Mutating a nanobody against a spirochaete histidine kinase

The surface this nanobody covers is mostly β-strand, a stretch of sheet where threonines and small nonpolar residues lie among charged side chains. It belongs to a histidine kinase from Spirochaetota, and the sequence may represent just one domain of that protein.

Target sequence: MHICIDDYLLDIVQNSFEADSSYVELAVDQTESRFTCTVRDNGKGMDAEVQKRVLDPFYTDGKKHAKRKVGLGLPFLNQACEACGGTFALHSEVGVGTTVEFSFNLAHLDAPPLGDLCATFVILLAHPLAKDFVIKRTIHTAKGSTGYRLDKQELEEVLGPLTTSGTLNLLKEYVASQEDDVRKYYVNPDAHKNKAPLSKQQEM

Starting nanobody: EVKLVESGGGLVQPGGSLRLSCAASGSLFRLFPVGWYRQTPGKQRDLVADILGLVLAFYGDSVKGRFTISRDNTKNTVYLQMNSLKPEDTAVYYCYGEDFNDKDYWGQGTQVTVSS

Backbone model:
Amino acid sequence: MHICIDDYLLDIVQNSFEADSSYVELAVDQTESRFTCTVRDNGKGMDAEVQKRVLDPFYTDGKKHAKRKVGLGLPFLNQACEACGGTFALHSEVGVGTTVEFSFNLAHLDAPPLGDLCATFVILLAHPLAKDFVIKRTIHTAKGSTGYRLDKQELEEVLGPLTTSGTLNLLKEYVASQEDDVRKYYVNPDAHKNKAPLSKQQEM
Amino acid sequence: EVKLVESGGGLVQPGGSLRLSCAASGSLFRLFPVGWYRQTPGKQRDLVADILGLVLAFYGDSVKGRFTISRDNTKNTVYLQMNSLKPEDTAVYYCYGEDFNDKDYWGQGTQVTVSS
């Protein structure tokens, strides 16, 4: 079974939707060889004891789930990150929410393949449990950064509900176009010299 | 409500070190992006370092290799370790954080002066 990075993204973000969240954020950041994901929600959260248990690869409590394609757990994600020189971190508080941060070194021989990031974004944006949901995609180079933002509420205001094949096809085309622009910047950052990088859009 | 209080600024000779601290109130600080910006008079605030997730850091080009940002959620604090300080590092350093609505929180700033 091939498990791609996008399979982990699907699993982690779906956990956030299922945590009774009214807001979920997925940030996908890429440097030259590091692919970093941060999933942040305002859901139910976990106390310190539950956090230790969900990270324990040997823990079993008899409660099963796995209606999802792969049934990935946080220990498997942690192991996949470690295997390629990546990182994993979790912080959660009951009644506040959860943040999961994970990274993969894409140059490492044991790094999982990326998969289809655009298809994954469309699946998540159209997810029935997604409410206020935002995806932030950023590429960083030595000369700056570029990226795009996908806000479910804004997209539905423009396209209508993300429930019909026609609307989903428009969304797929839009996301693919945004990702293509970012990938062109990543491959040839100097070729985009006449375009301002996104680093200044976060003026503080 | 989030309040951010910086400390650790001061006067130091070139080549010296300082450690800035930012103490935060509220549990949202632990889950959200945190960082340091700096500003000299008449210029925009420049990114020094941030942690957009939990532990992985990004740095401005002029400080990469010399500065280290870290986050200690058990102490509700973010740090900036500044080594090999140069006169051009002289600025007011601001701690910042975010919340669920992309609302930014800023500290009052702490002065760092690198002078012989």

Both chains are numbered sequentially, with no antibody numbering scheme. All structures here are predicted, and each mutation's effect is inferred from the modelled interface rather than measured.

At the start, the binder's CDR1 lies against the target's Arg40 and His91, CDR2 makes backbone hydrogen bonds to the target's Arg40 and Glu101, and CDR3 reaches the target's Tyr23, Lys136 and Arg149. Each round mutates the current lead, the best design so far, and is compared with it.

The first round combines Asn101Arg and Asp104His in CDR3, and the pair is favored by the calculation. Neither original residue holds a steady contact. The new Arg101 lies against the target's Tyr23 and forms a salt bridge with its Asp132, while His104 still has no stable partner. Arginine suits a spot offering both an aromatic ring and a carboxylate, but the two mutations arrive together, so the credit cannot be divided. Both are carried forward.

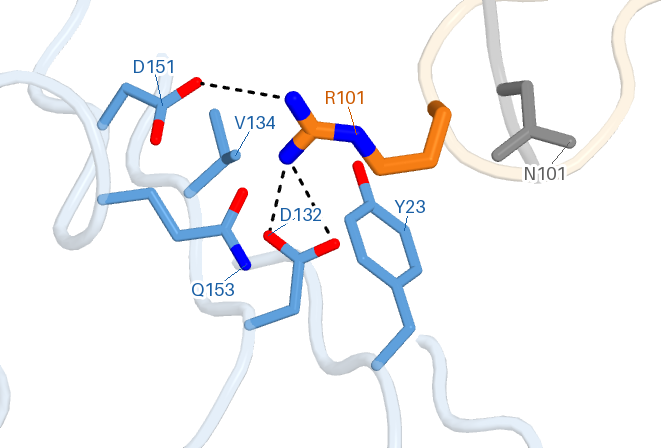
Asn101Arg near the target's Tyr23, Asp132 and Asp151, with the old side chain in gray, the new one in orange and target residues in blue. These views use one predicted model apiece and draw its polar contacts as dashes; the text goes by what most predictions agree on, which may be fewer bonds.

Val55Ile, in CDR2, ranks lower than the current lead. Either side chain touches the target's Ala89, and the backbone hydrogen bond to the target's Glu101 survives. The binder's Phe58 also picks up the target's His140. Nothing in these contacts explains the drop, and valine stays.

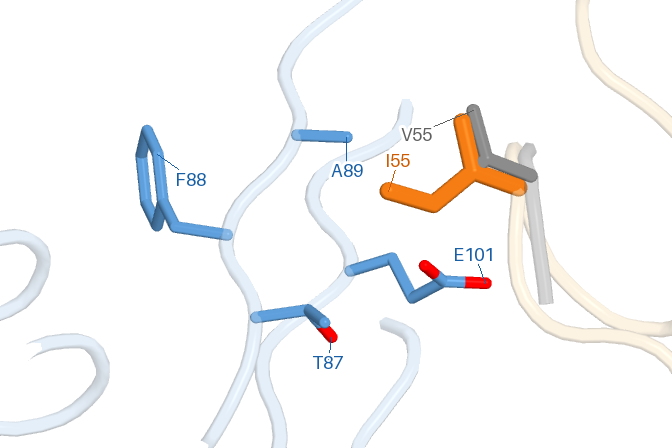
Val55Ile beside the target's Thr87, Phe88, Ala89 and Glu101.

Next door, Leu54Ile underperforms in silico. The leucine rests on a patch formed by the target's Ala89, Leu90, His91, Thr99 and Glu101, and its backbone bonds to that glutamate. Isoleucine keeps all of these partners. Since the two residues are isomers, the difference may lie in shape, with a branch next to the backbone fitting less comfortably.

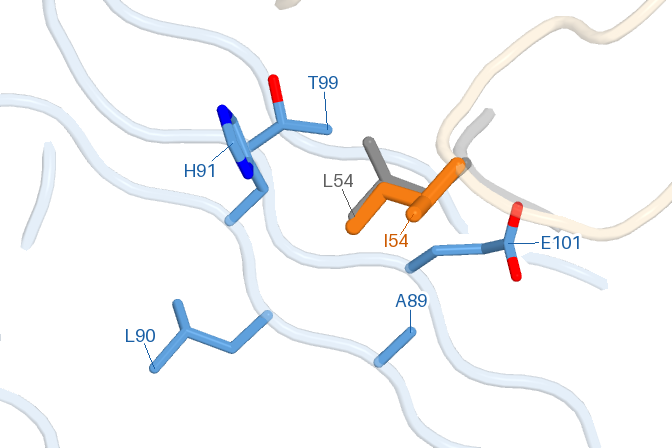
Leu54Ile with the target's Ala89, Leu90, His91, Thr99 and Glu101.

Leu54Phe is strongly disfavored. The complex can no longer be placed with confidence, so there are no new contacts to interpret. Phenylalanine is as nonpolar as the leucine it replaces, which suggests that the patch around the target's Ala89 and His91 is ill suited to a larger, rigid ring.

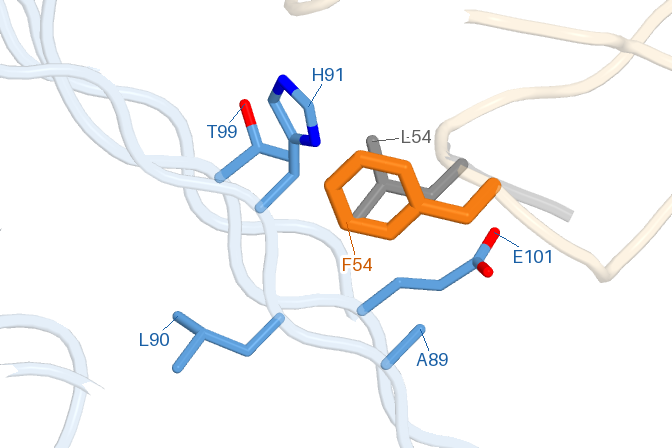
Leu54Phe and the target patch made of Ala89, Leu90, His91, Thr99 and Glu101.

In CDR1, Arg30His is expected to hurt. The arginine leans on the target's His91 and pairs with its Glu93, whereas the shorter, largely neutral histidine makes only a backbone hydrogen bond to the target's Arg40. The loop's other contacts shift too. The binder's Leu31 lets go of the target's Arg40, His91 and Val96, its Phe29 takes over the latter two, and its Phe32 meets the target's Thr99. The cost could come from this reshuffling as easily as from the lost charge.

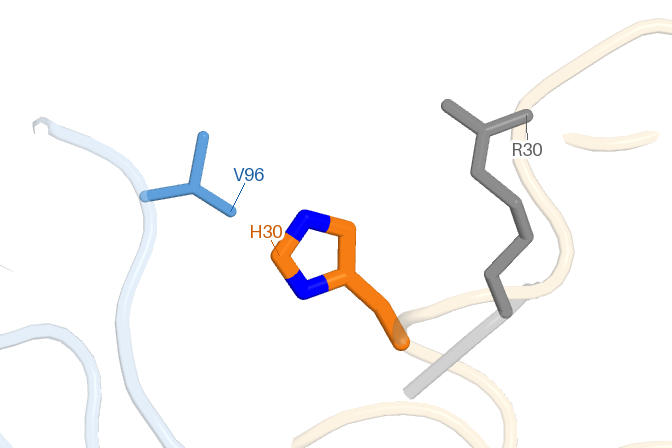
Arg30His near the target's Val96, with the old binder laid onto the new pose.

Leu28Ile together with Leu54Phe ranks far worse, and the prediction settles on no reliable arrangement. The binder's Leu28 only grazes the target's Val96 in the current lead. Leu54Phe alone already has this effect, so all we learn about Ile28 is that it does not rescue it.

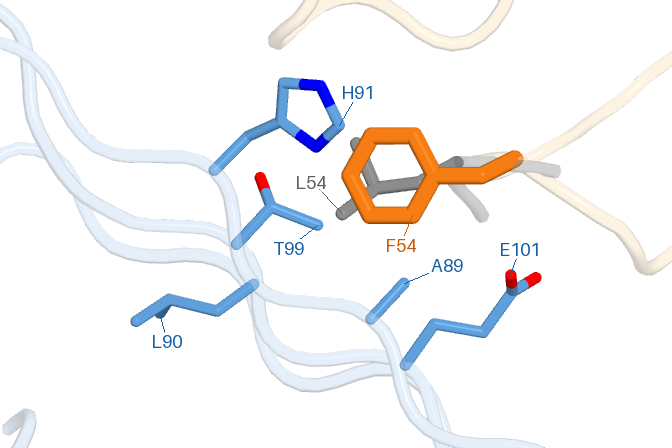
Leu54Phe among the target's Ala89, Leu90, His91, Thr99 and Glu101.

Pairing Pro33Ser with Leu54Asn also ranks much lower, leaving the binder's position uncertain. Pro33, in CDR1, normally sits against the target's Arg40, and serine gives up the ring that restrains the backbone there. Asparagine is close to leucine in size but brings a polar amide to the patch that leucine covers. Either change could be responsible.

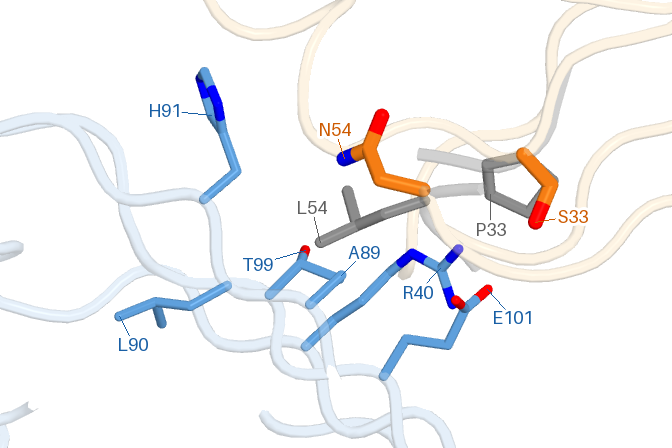
Leu54Asn and Pro33Ser near the target's Arg40, Ala89, His91 and Glu101, with the variant laid onto the earlier design's pose.

Leu31Ser with Arg101Gly is disfavored. The binder's Leu31 contacts the target's His91 and the run from Val96 to Thr99. Serine retains the backbone bond to the target's Arg40 but otherwise engages only Thr99, by packing and a hydrogen bond. In CDR3, glycine loses the salt bridge to the target's Asp132 and scarcely reaches its Tyr23. Contacts gained elsewhere, including a salt bridge from the binder's Asp50 to the target's Lys200, do not compensate. The loss fits a useful role for Arg101, though this pair cannot establish it.

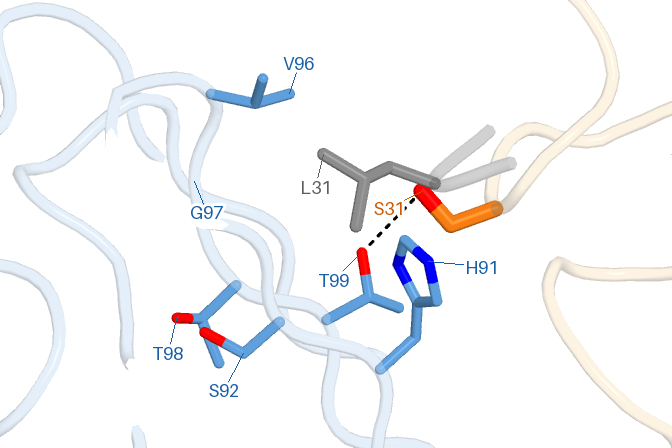
Leu31Ser next to the target's His91, Ser92 and Val96 through Thr99.

Leu52Phe, in CDR2, underperforms by a wide margin and yields no trustworthy model of the complex. The leucine's one steady contact is a backbone hydrogen bond to the target's Arg40, which phenylalanine could in principle make too. The contacts therefore say little, although a ring might crowd the neighboring surface or distort the loop.

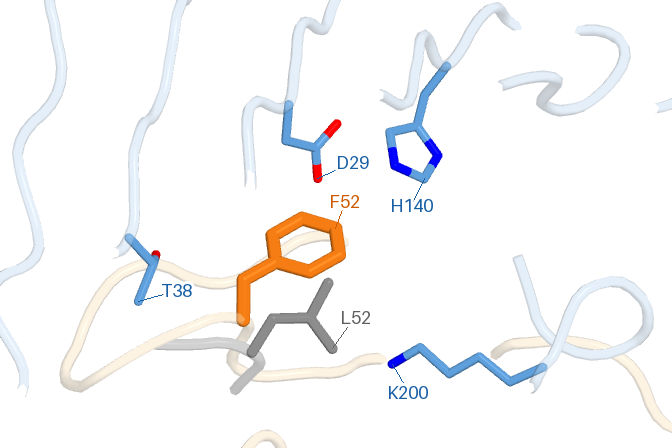
Leu52Phe with the target's Asp29, Thr38, His140 and Lys200.

The combination of Leu31Tyr and Leu54Asp is expected to hurt badly, and again the docking is unresolved. Tyrosine adds bulk where CDR1 runs close to the target's Thr98 and Thr99. Aspartate replaces a well-packed leucine with a negative charge beside the target's Glu101. Repulsion there is plausible, but the two effects cannot be separated.

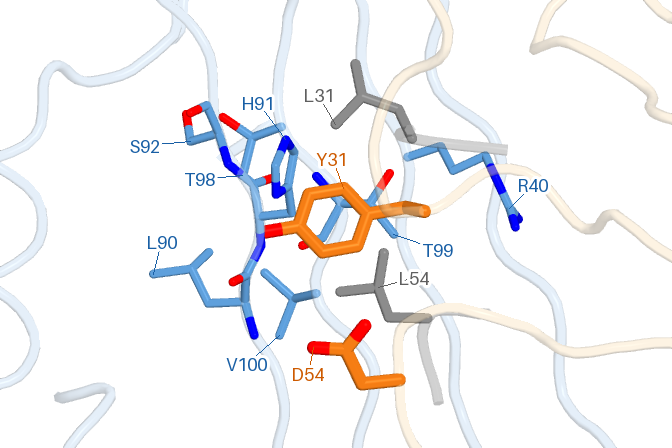
Leu31Tyr and Leu54Asp near the target's Arg40, His91, Thr98 and Thr99, with the variant laid onto the earlier design's pose.

Asp102Tyr, in CDR3, ranks far lower, with no dependable placement of the binder. The aspartate forms salt bridges with the target's Lys136 and Arg149, despite lying near the like-charged Glu25. Tyrosine removes the charge and adds a large ring. I take this to mean that the two basic partners matter more than the acidic neighbor, though bulk may contribute.

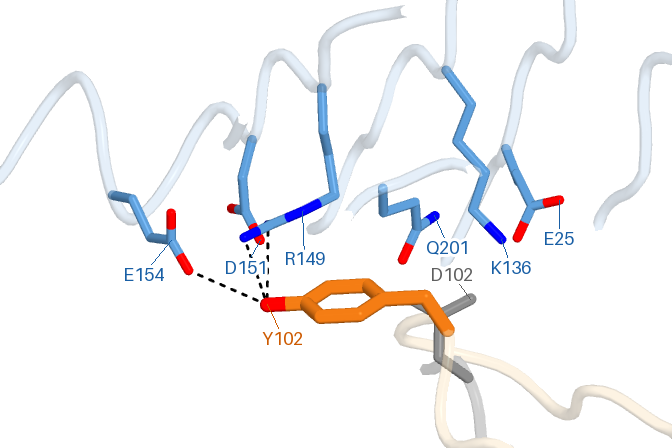
Asp102Tyr amid the target's Glu25, Lys136, Arg149 and Asp151.

Pro33Gln with Leu56His ranks worse, and the binder adopts a different pose. In the current lead, Pro33 touches the target's Arg40, while Leu56 in CDR2 covers the target's Thr36, Thr87 and Glu101 and bonds to that glutamate through its backbone. In the variant, Gln33 hydrogen-bonds to the target's Lys195, and His56 lies against its Ser145 and Thr146, bonding to the serine's backbone. These new bonds belong to another, less favored arrangement, so they are no evidence of a better local fit.

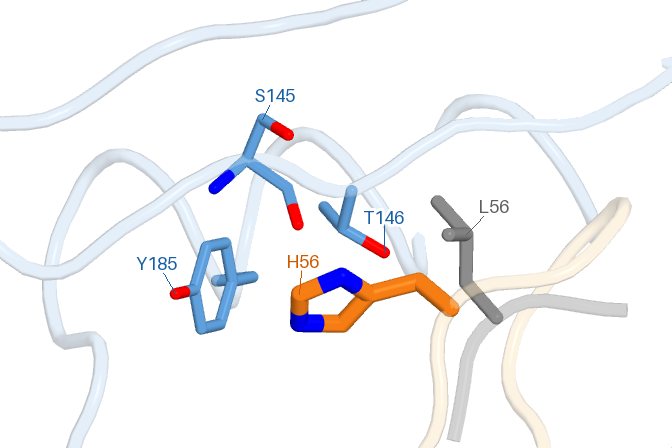
Leu56His near the target's Ser145, Thr146 and Tyr185, with the old binder laid onto the new pose.

Leu31Gly outperforms the current lead in silico. Glycine gives up the leucine's packing and its backbone bond to the target's Thr99, but keeps the one to Arg40. The binder's Phe29 now covers the target's His91, Val96 and Gly97, and the binder's Arg30 loses its salt bridge to the target's Glu93. Glycine's flexibility may let the loop settle with the aromatic ring doing the packing. Phe29 gains similar contacts with Arg30His, however, so those alone cannot be the explanation. Gly31 is carried forward.

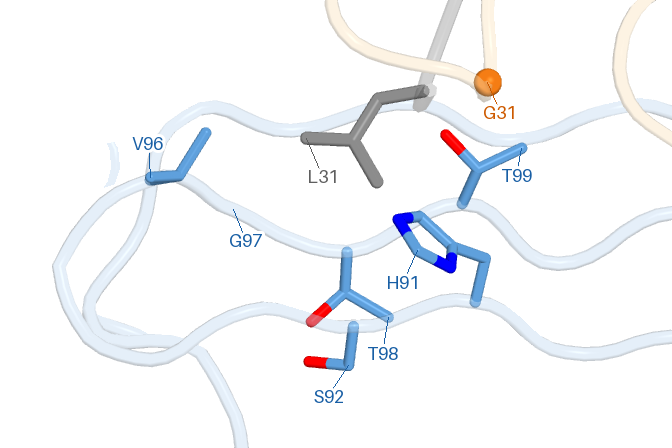
Leu31Gly alongside the target's His91, Ser92 and Val96 through Thr99.

Val55Ile combined with Phe58Ile, both in CDR2, ranks far higher. Ile55 keeps valine's contacts and now also packs against the target's Thr87 and Glu101. Phe58 had spread over the target's Asp29, Thr31 and His140, while the smaller Ile58 touches only His140. The binder's Leu56 trades packing on the target's Glu101 for Asp29, and its Leu52 leaves the target's Thr36. Perhaps trimming position 58 lets the loop seat differently. Val55Ile was disfavored alone, before Gly31 was present, and Phe58Ile is not tested alone, so the gain belongs to the pair in this setting. Both join the current lead.

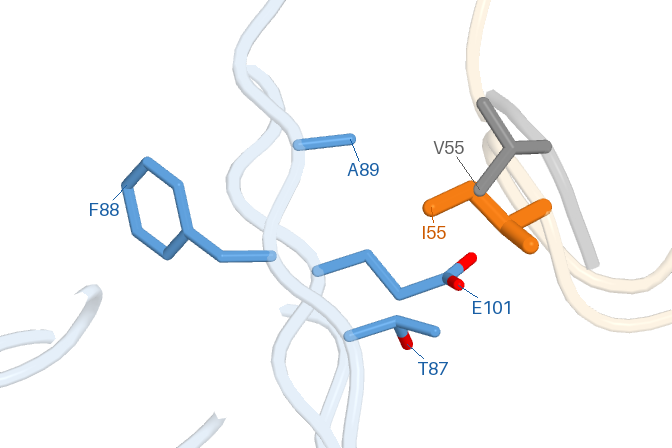
Val55Ile against the target's Thr87, Phe88, Ala89 and Glu101.

Leu52Ala with Ile58Leu is heavily disfavored by the calculation. By now the binder's Leu52 and Ile58 both touch the target's His140. Alanine keeps the backbone bond to the target's Arg40 but no longer reaches the histidine, which Leu58 still does. The binder's Ile55 and Leu56 also lose the packing they had just gained on the target's Glu101 and Asp29, respectively. A gap left at position 52 could account for this, as could the altered branching at 58.

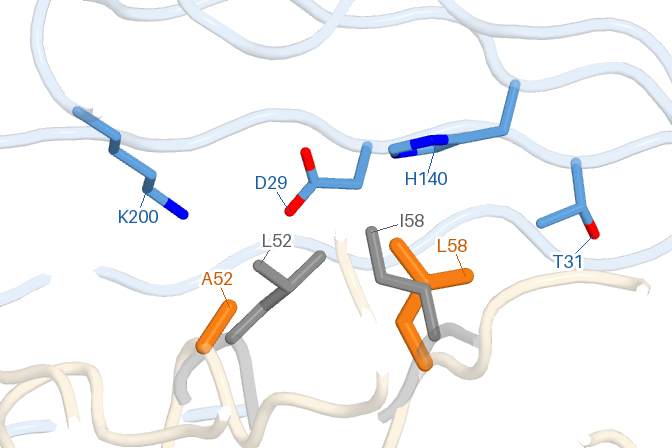
Leu52Ala and Ile58Leu with the target's Asp29, Thr31, His140 and Lys200.

Leu52Tyr with Ile58Asn ranks much worse, and no convincing complex emerges. Both aliphatic side chains on the target's His140 are replaced, one by a bulky ring and the other by a polar amide. The result echoes Leu52Phe, although the asparagine may share the blame.

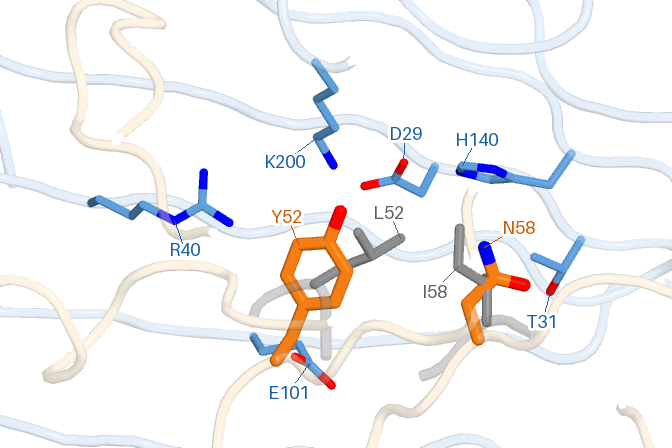
Leu52Tyr and Ile58Asn near the target's Asp29, Arg40, His140 and Lys200, with the variant laid onto the earlier design's pose.

The best design overall carries Leu31Gly, Val55Ile, Phe58Ile, Asn101Arg and Asp104His. It ranks far above the starting nanobody, and its interface is predicted with confidence.

Final nanobody: EVKLVESGGGLVQPGGSLRLSCAASGSLFRGFPVGWYRQTPGKQRDLVADILGLILAIYGDSVKGRFTISRDNTKNTVYLQMNSLKPEDTAVYYCYGEDFRDKHYWGQGTQVTVSS

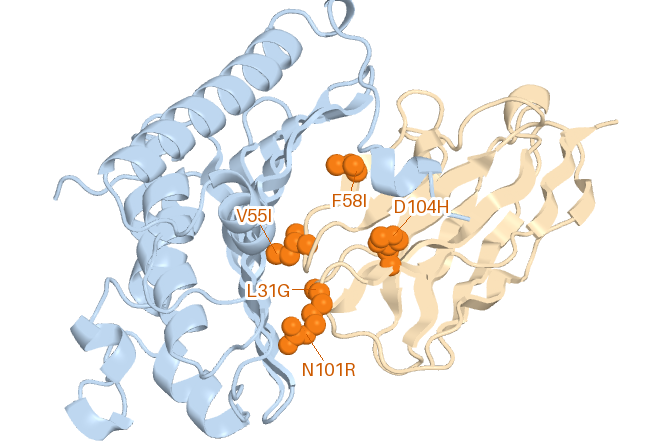
The whole final complex, with the target in pale blue, the binder in pale orange and side chains that differ from the start as orange spheres.

For this target, the predictions favor a CDR2 that makes backbone bonds to the target's Arg40 and Glu101 and presents medium-sized aliphatic side chains. That means leucine at binder positions 52, 54 and 56, with isoleucines at 55 and 58 taken as a pair. Position 54 looks especially particular, since even isoleucine ranks lower. In CDR1 they favor glycine at 31, with Arg30 retained and Phe29 covering the target's His91 and Val96.

In CDR3 they favor matched charges, with the binder's Asp102 facing the target's Lys136 and Arg149, and its Arg101 facing the target's Asp132 and Tyr23. The binder's Phe100 also rests on that tyrosine. Its His104 and the framework's Tyr37 and Trp106 end up against the target's Lys200 or Glu203, though their contribution is never isolated. The predictions argue against aromatic rings at binder positions 52, 54 and 102. More tentatively, because the evidence comes from paired mutations, they discourage shrinking Leu52, replacing Pro33, or putting polar residues at 54, 56 and 58.